# Fitting a minibinder to the helices of an ArsR family regulator

This site on an ArsR family transcriptional regulator from Pseudomonadota mixes aromatic and aliphatic side chains with charged ones along a largely helical surface. A binder has to shield the greasy parts from water without burying polar groups that lack a partner.

Target sequence: MPPNLQPTFRALSDPTRRNILRMLGQRDMTIAEVSAQFDMTRAAVKKHLVVLSDGGLITVRTEGRERINTLNAQALKPVTDWLSWFERFWDTHLDALKDAIETEDTELEKDTKDDTGHHTND

The starting minibinder, 90 residues long: SWLIRVVEKELAGLEGIQKFLIKELLREARPEYVGGAKWLFEIGLRRLRRRLVALINRIKSKRKREEALRMVDEMIQRLREEMERRIRAQ

Backbone model:
Amino acid sequence: MPPNLQPTFRALSDPTRRNILRMLGQRDMTIAEVSAQFDMTRAAVKKHLVVLSDGGLITVRTEGRERINTLNAQALKPVTDWLSWFERFWDTHLDALKDAIETEDTELEKDTKDDTGHHTND
Amino acid sequence: SWLIRVVEKELAGLEGIQKFLIKELLREARPEYVGGAKWLFEIGLRRLRRRLVALINRIKSKRKREEALRMVDEMIQRLREEMERRIRAQ
């Protein structure tokens, strides 16, 4: 299991922060723009953005007098790596299920051929 | 039937793996991390369910297919309940 997901989990634990990240995936935004979308005070939004930044999920740049928040997509790599690690444990069981389904097709064909003579299936 | 027994066996294996992974995800999680861990777990469950459904839909018998799909949904629900129990125990 990849280490050091705790700051990322903290940042992702709040539904509002997950929605902020979704919006930042579409475009960069100022605090004012985020505040307008969530009907929240700027102070409340700033607290969320600080937690997201501490989790490494956003970066901030200055353009003139504005501070622009940007999704840090690279920081999501540990999350996707964890999902891939998770999924590799499935493959053996999924392959076994696939093989059983293919064998069942053979047994259906065998049962159909064997059921050509005398039977009491009325 | 033997196929439904195999489905049950493989789902039990997947359930065991997922329960282990719930423990790993929550081992040292503080309360403020739990929502993120739960969110990641749900993504994994949705991906698992999609792959299981794709395989089970290849079963030609409608009755067996419906039974297997019900077993999948029951397993998924048990895993969600296990995650919730683990969260409450923290």
């Amino acid at each position: 299991m990849p280490p050091n997901l705790q700051p990322t989990f903290r940042a992702l634990s709040d539904p509002t922060r997950r929605n902020i990240l979704r919006m930042l995936g579409q475009r960069d935004m100022t605090i004012a723009e985020v505040s307008a979308q969530f009907d929240m005070t700027r102070a409340a939004v700033k607290k969320h953005l600080v937690v997201l930044s501490d989790g490494g999920l956003i970066t901030v740049r200055t353009e003139g007098r504005e501070r622009i928040n940007t999704l840090n997509a690279q920081a999501l790599k540990p999350v996707t790596d964890w999902l891939s690690w998770f999924e590799r444990f499935w493959d053996t069981h999924l392959d076994a299920l696939k093989d059983a389904i293919e064998t069942e097709d053979t047994e259906l064909e065998k049962d159909t051929k064997d059921d050509t003579g005398h039977h009491t299936n009325d | 039937s033997w196929l439904i027994r195999v489905v049950e066996k493989e789902l039990a294996g997947l359930e065991g793996i997922q329960k282990f992974l719930i423990k790993e995800l929550l081992r040292e999680a503080r309360p403020e991390y739990v929502g993120g861990a739960k969110w990641l777990f749900e993504i994994g469950l949705r991906r698992l369910r999609r792959r299981l459904v794709a395989l089970i839909n290849r079963i030609k018998s409608k009755r067996k297919r419906e039974e297997a799909l019900r077993m999948v949904d029951e397993m998924i629900q048990r895993l969600r309940e296990e995650m919730e129990r683990r969260i409450r125990a923290q």

All structures and effects on binding described here were computed, and none was measured. Each step made one or more swaps in the parent, the best design up to that point.

## 1. Q18S

Q18, in binder helix 1, lay against target F86. The interaction made by the Q18S variant was predicted to gain strength over the parent. Serine formed a hydrogen bond to target W90, and binder A29 came to rest on target F9, among other shifts. Engaging W90 may have helped, and the variant became the parent.

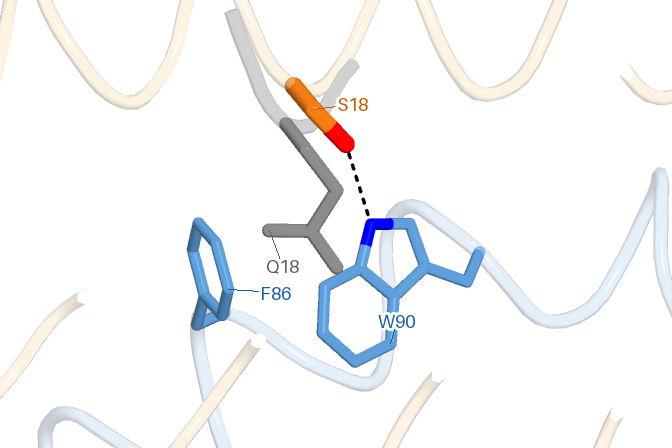
Q18S beside target F86 and W90, with the old side chain gray, the new one orange and target residues blue. In every panel, a dashed line is a polar contact in that particular model; the discussion ignores those that don't recur across predictions.

## 2. E24F

E24, further along binder helix 1, touched target M1. As a result of E24F, predicted affinity decreased. The ring reached target W82 and W85 as well as M1, but binder K60 lost a distant salt bridge to target E109. Accommodating the ring may have disturbed the fit elsewhere, and the swap was dropped.

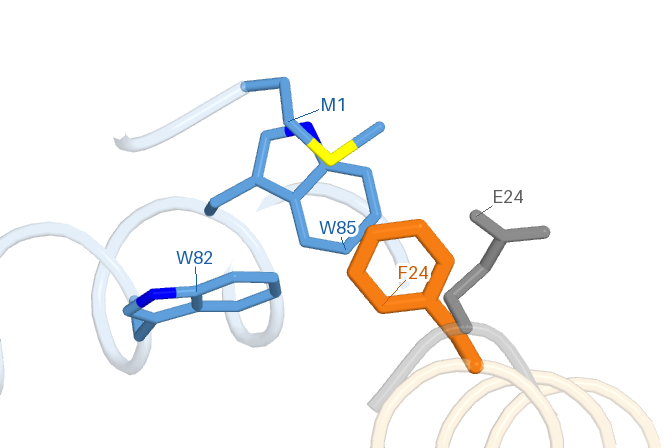
E24F with target M1, W82 and W85.

## 3. E28M/G36A/G44S

E28 in binder helix 1 and G36 in helix 2 made backbone hydrogen bonds to target Q6 and S13, respectively. G44, also in helix 2, grazed target L83, F86 and W90. Built from the parent, the E28M/G36A/G44S variant was modelled as the stronger binder.

M28 kept the backbone bond and nestled against target M1, F9 and W82. A36 met target F9, L12 and S13, while S44 hydrogen-bonded to target E87 and touched W90. Both the added nonpolar cover and the polar pairing could have contributed, but no swap was tested alone. All three were carried forward.

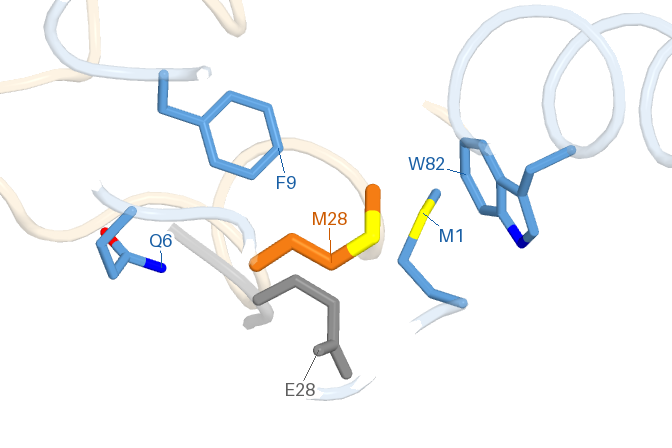
E28M with target M1, Q6, F9 and W82.

## 4. L55K

L55, in binder helix 2, rested on target L94 and K98. With L55K, the binder was predicted to be on par with the parent. Lysine touched the same residues, perhaps because its hydrocarbon stem could stand in for leucine while its charge stayed in water. The parent kept leucine.

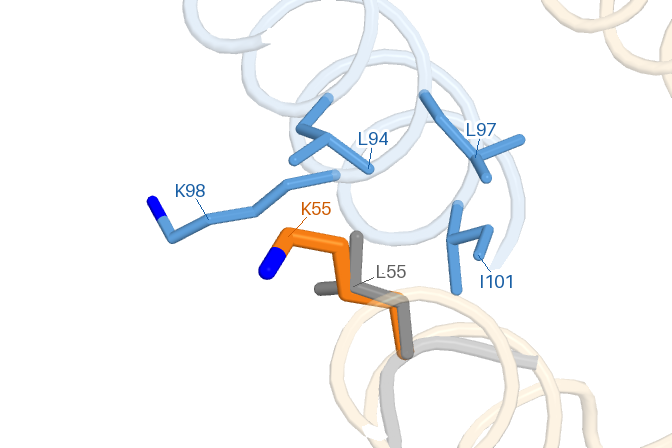
L55K with target L94, L97, K98 and I101.

## 5. A29R

A29, in the loop after binder helix 1, sat against target F9. The computed verdict on A29R was a probable impairment. Arginine found no stable partner, and binder M28 and R30 lost their backbone hydrogen bonds to target Q6. A long, charged side chain likely suited this nonpolar spot poorly and displaced the loop. The swap was discarded.

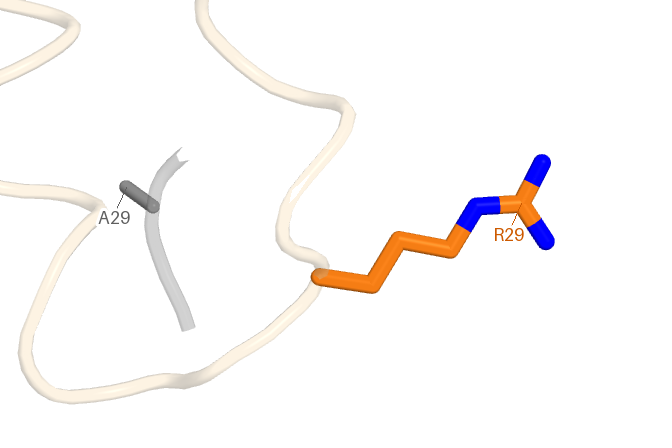
A29R, with the old binder laid onto the new pose and no target residue near enough to draw.

## 6. R47H

R47, in binder helix 2, formed a salt bridge with target E87. The modelled interaction of the R47H variant kept the strength of the parent. Histidine hydrogen-bonded to E87 and lay against it, suggesting that a polar partner could serve without a full positive charge. The parent was unchanged.

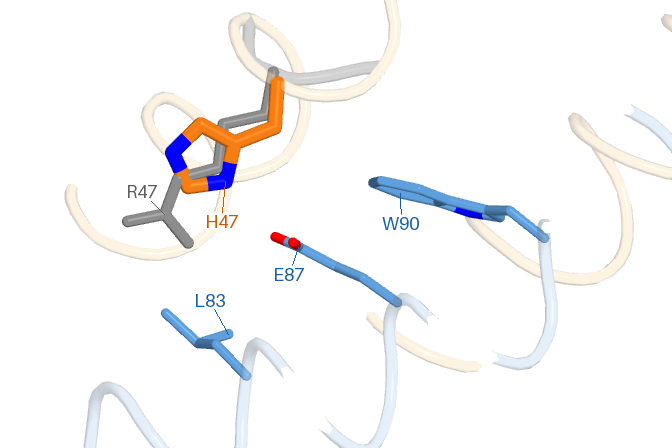
R47H with target L83, E87 and W90.

## 7. L3Y

L3, near the start of binder helix 1, contacted target A100, I101 and E104. After L3Y, predicted affinity held. Tyrosine retained I101 and E104 but left A100, and binder W2 slipped off target A100 and T103. This end of the helix seemed tolerant of rearrangement. Leucine stayed.

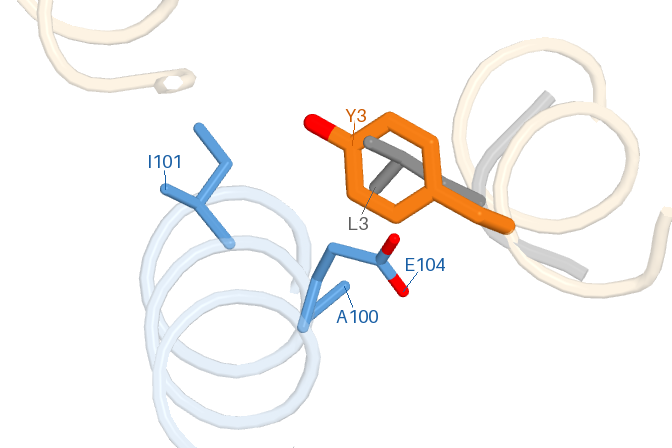
L3Y with target A100, I101 and E104.

## 8. I17M

I17, in binder helix 1, lay among target F86, F89 and W90. The I17M variant was computed to bind neither more strongly nor more weakly than the parent. Methionine kept only F89, so the contacts did not explain the even result. The swap was not adopted.

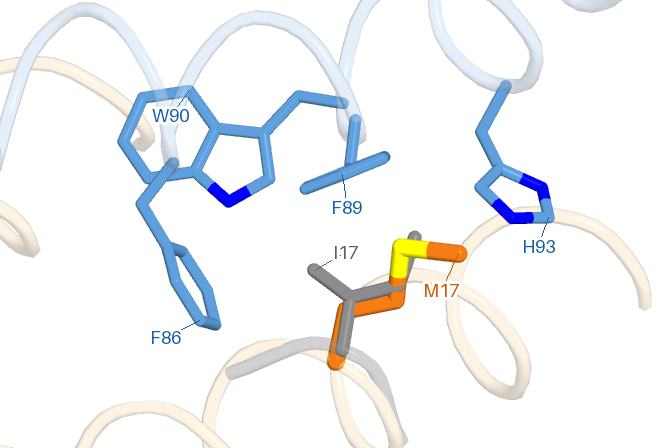
I17M with target F86, F89, W90 and H93.

## 9. L3F

This step returned to L3 in binder helix 1 and its target neighbors A100, I101 and E104. L3F gave a binder expected to match the parent. Phenylalanine covered A100 and I101 but left E104. As with tyrosine, a ring apparently offered no advantage over leucine, which remained.

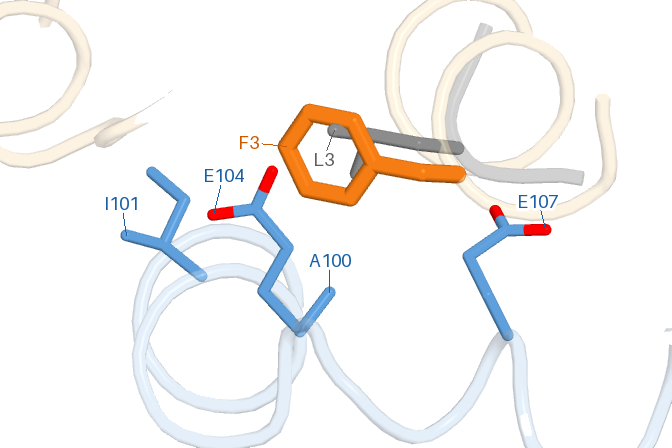
L3F with target A100, I101, E104 and E107.

## 10. F20Q

F20, in binder helix 1, leaned on target F86. For F20Q, the prediction was a probable improvement in binding. Glutamine also leaned on F86, and the unchanged contacts offered no explanation. One possibility is that a partly exposed position suited an amide better than a greasy ring. This variant became the parent.

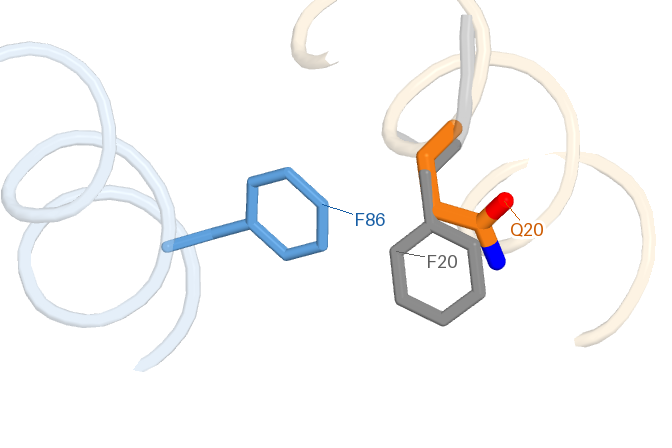
F20Q with target F86.

## 11. A29V

Binder loop residue A29 still touched target F9. The interaction made by the A29V variant gained predicted strength over the parent. Valine kept the same partner, with no contact changes elsewhere. Its compact, nonpolar branch probably filled the space beside the ring better than alanine, without arginine's length or charge. The swap was carried forward.

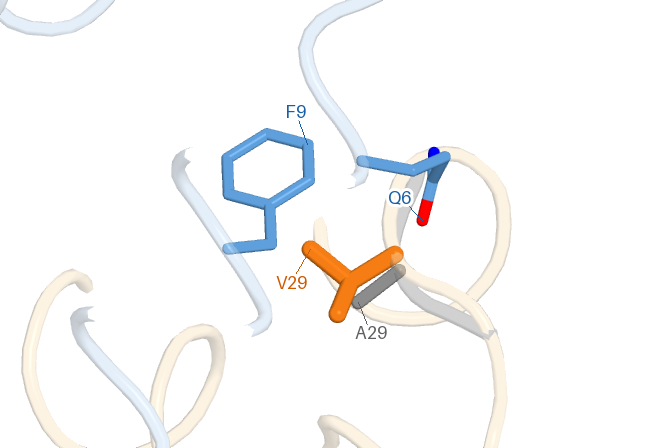
A29V with target Q6 and F9.

## 12. W39F

W39, in binder helix 2, rested against target L12 and R18. With W39F, computed affinity held steady. The smaller ring lost L12 but stayed on R18, hinting that an aromatic face against this arginine was sufficient. The parent retained tryptophan.

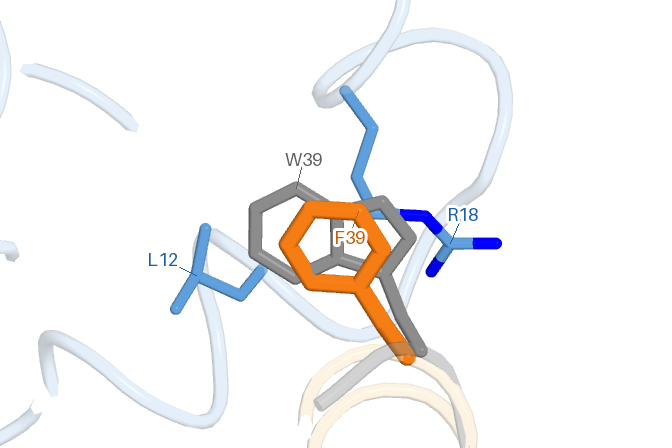
W39F with target L12 and R18.

## 13. E10L/L14A/Y33F

In binder helix 1, E10 hydrogen-bonded to target H93 and touched A96, while L14 contacted target W90, H93 and L94. Binder loop residue Y33 covered target Q6, F9 and R10. The E10L/L14A/Y33F variant was modelled as neither a stronger nor a weaker binder than its parent.

L10 gave up the hydrogen bond but lay against target H93, A96 and L97. A14 only brushed the target, and F33 kept tyrosine's partners. Gains and losses may have cancelled, or each swap may have mattered little. None was kept.

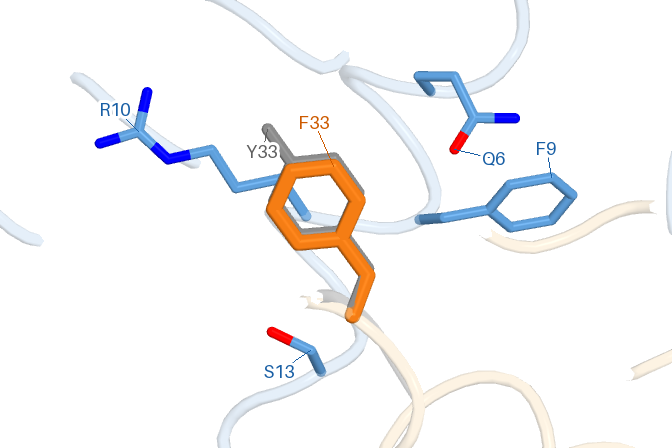
Y33F with target Q6, F9, R10 and S13.

## 14. S18M

S18, in binder helix 1, held a hydrogen bond to target W90. S18M left the binder likely level with the parent in predicted affinity. Methionine settled against W90 instead, while binder R51 lost its salt bridge to target D91, among other shifts. Together with step 1, this suggested that reaching W90 mattered more than the kind of contact. Serine stayed.

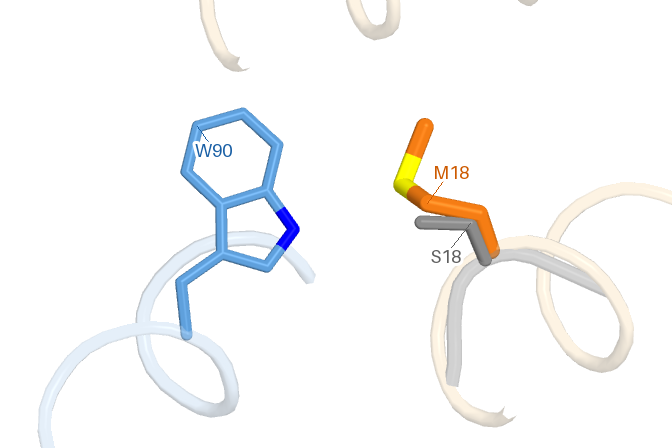
S18M with target W90.

## 15. L48F

L48 met target W90 from binder helix 2. The modelled effect of L48F on binding was a probable wash. Phenylalanine also met W90 and found no additional partner, so leucine presumably supplied enough nonpolar surface already. The parent stood.

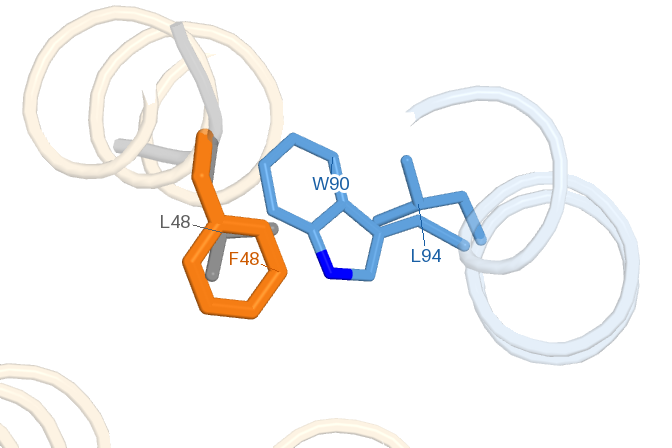
L48F with target W90 and L94.

## 16. G13A

G13, in binder helix 1, made only glancing contact with target H93. The G13A variant's interaction was predicted to keep the parent's strength. The added methyl group pressed on H93 while binder E10 ceased to, so one contact may simply have replaced another. Glycine was retained.

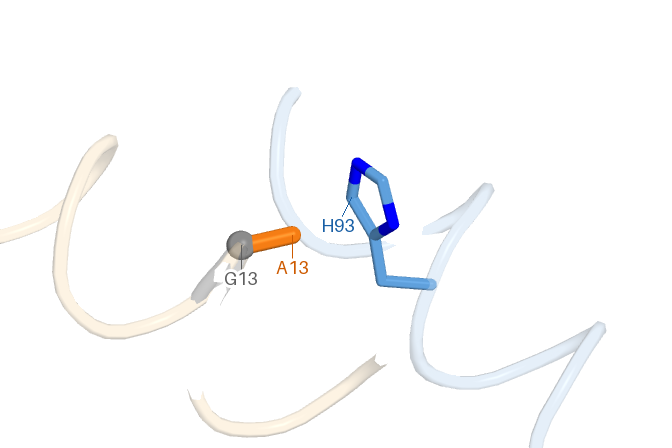
G13A with target H93.

## 17. R58K

R58, at the end of binder helix 2, formed a salt bridge with target E102. Following R58K, expected affinity was about the same. Lysine lost the bridge and merely skimmed target I101. The pair may have been worth little, as is common where water competes for charges. The swap was set aside.

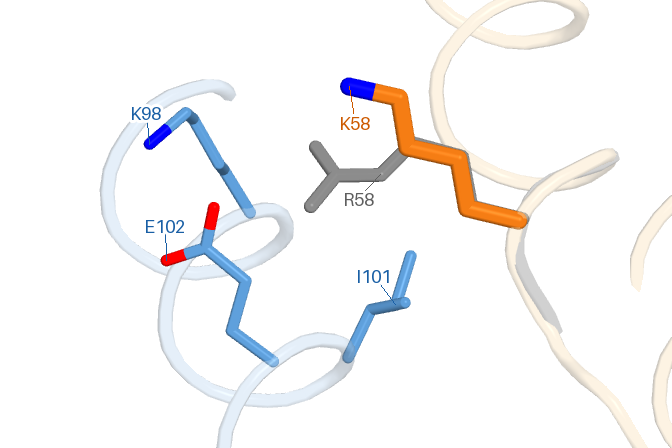
R58K with target K98, I101 and E102.

## 18. L21F

L21, in binder helix 1, sat against target W82 and F86. Built from the parent, the L21F variant was predicted to bind about equally well. The ring also reached target L83, but binder Q20 lost target F86 and binder L14 lost target L94. The extra bulk seemed to redistribute contacts without a net benefit, and leucine remained.

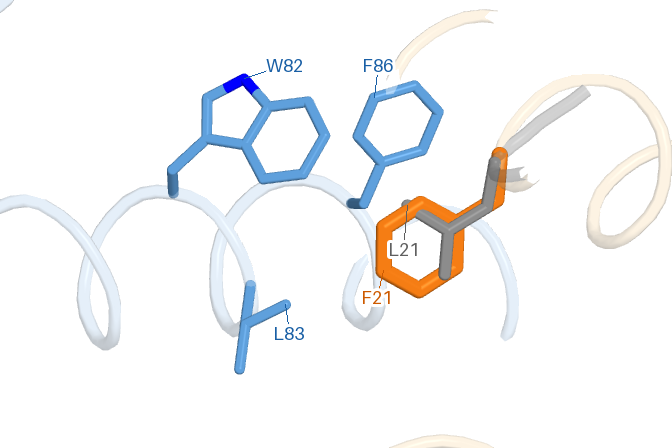
L21F with target W82, L83 and F86.

## The final design and what the target wants

The best design was the parent established in step 11, carrying Q18S/F20Q/E28M/A29V/G36A/G44S. Its predicted binding was far better than that of the start, and its interface was modelled with confidence.

Final sequence: SWLIRVVEKELAGLEGISKQLIKELLRMVRPEYVGAAKWLFEISLRRLRRRLVALINRIKSKRKREEALRMVDEMIQRLREEMERRIRAQ

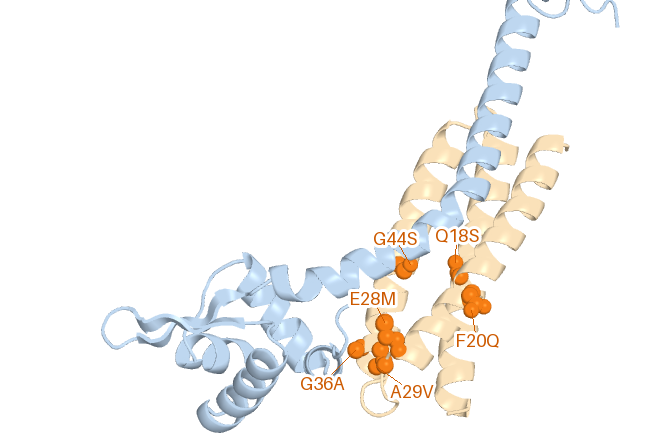
The whole final complex, with the target pale blue, the binder pale orange and side chains that differ from the start as orange spheres.

The predictions favored nonpolar cover around target F9, supplied by binder M28, V29, Y33 and A36, with valine the best residue tried at position 29. Binder L14, I17, L21, L25 and L48 covered the target's aromatic stretch of W82, F86, F89 and W90. Binder L3, V7, L52 and I59 extended the greasy seam along target L94, L97 and I101, although only L3 among them was varied.

Polar residues also had a place in the favored design. Binder position 20 did better with glutamine than phenylalanine, and position 18 could reach target W90 with either serine or methionine. Target E87 was partnered by binder S44 and by arginine or histidine at position 47. Support for binder M28, A36 and S44 applied only to the group.

The predictions argued against arginine at binder position 29 and phenylalanine at 24, and gave no reward for aromatic rings at 3, 21 or 48. Overall, they favored side chains sized to their surroundings over added bulk.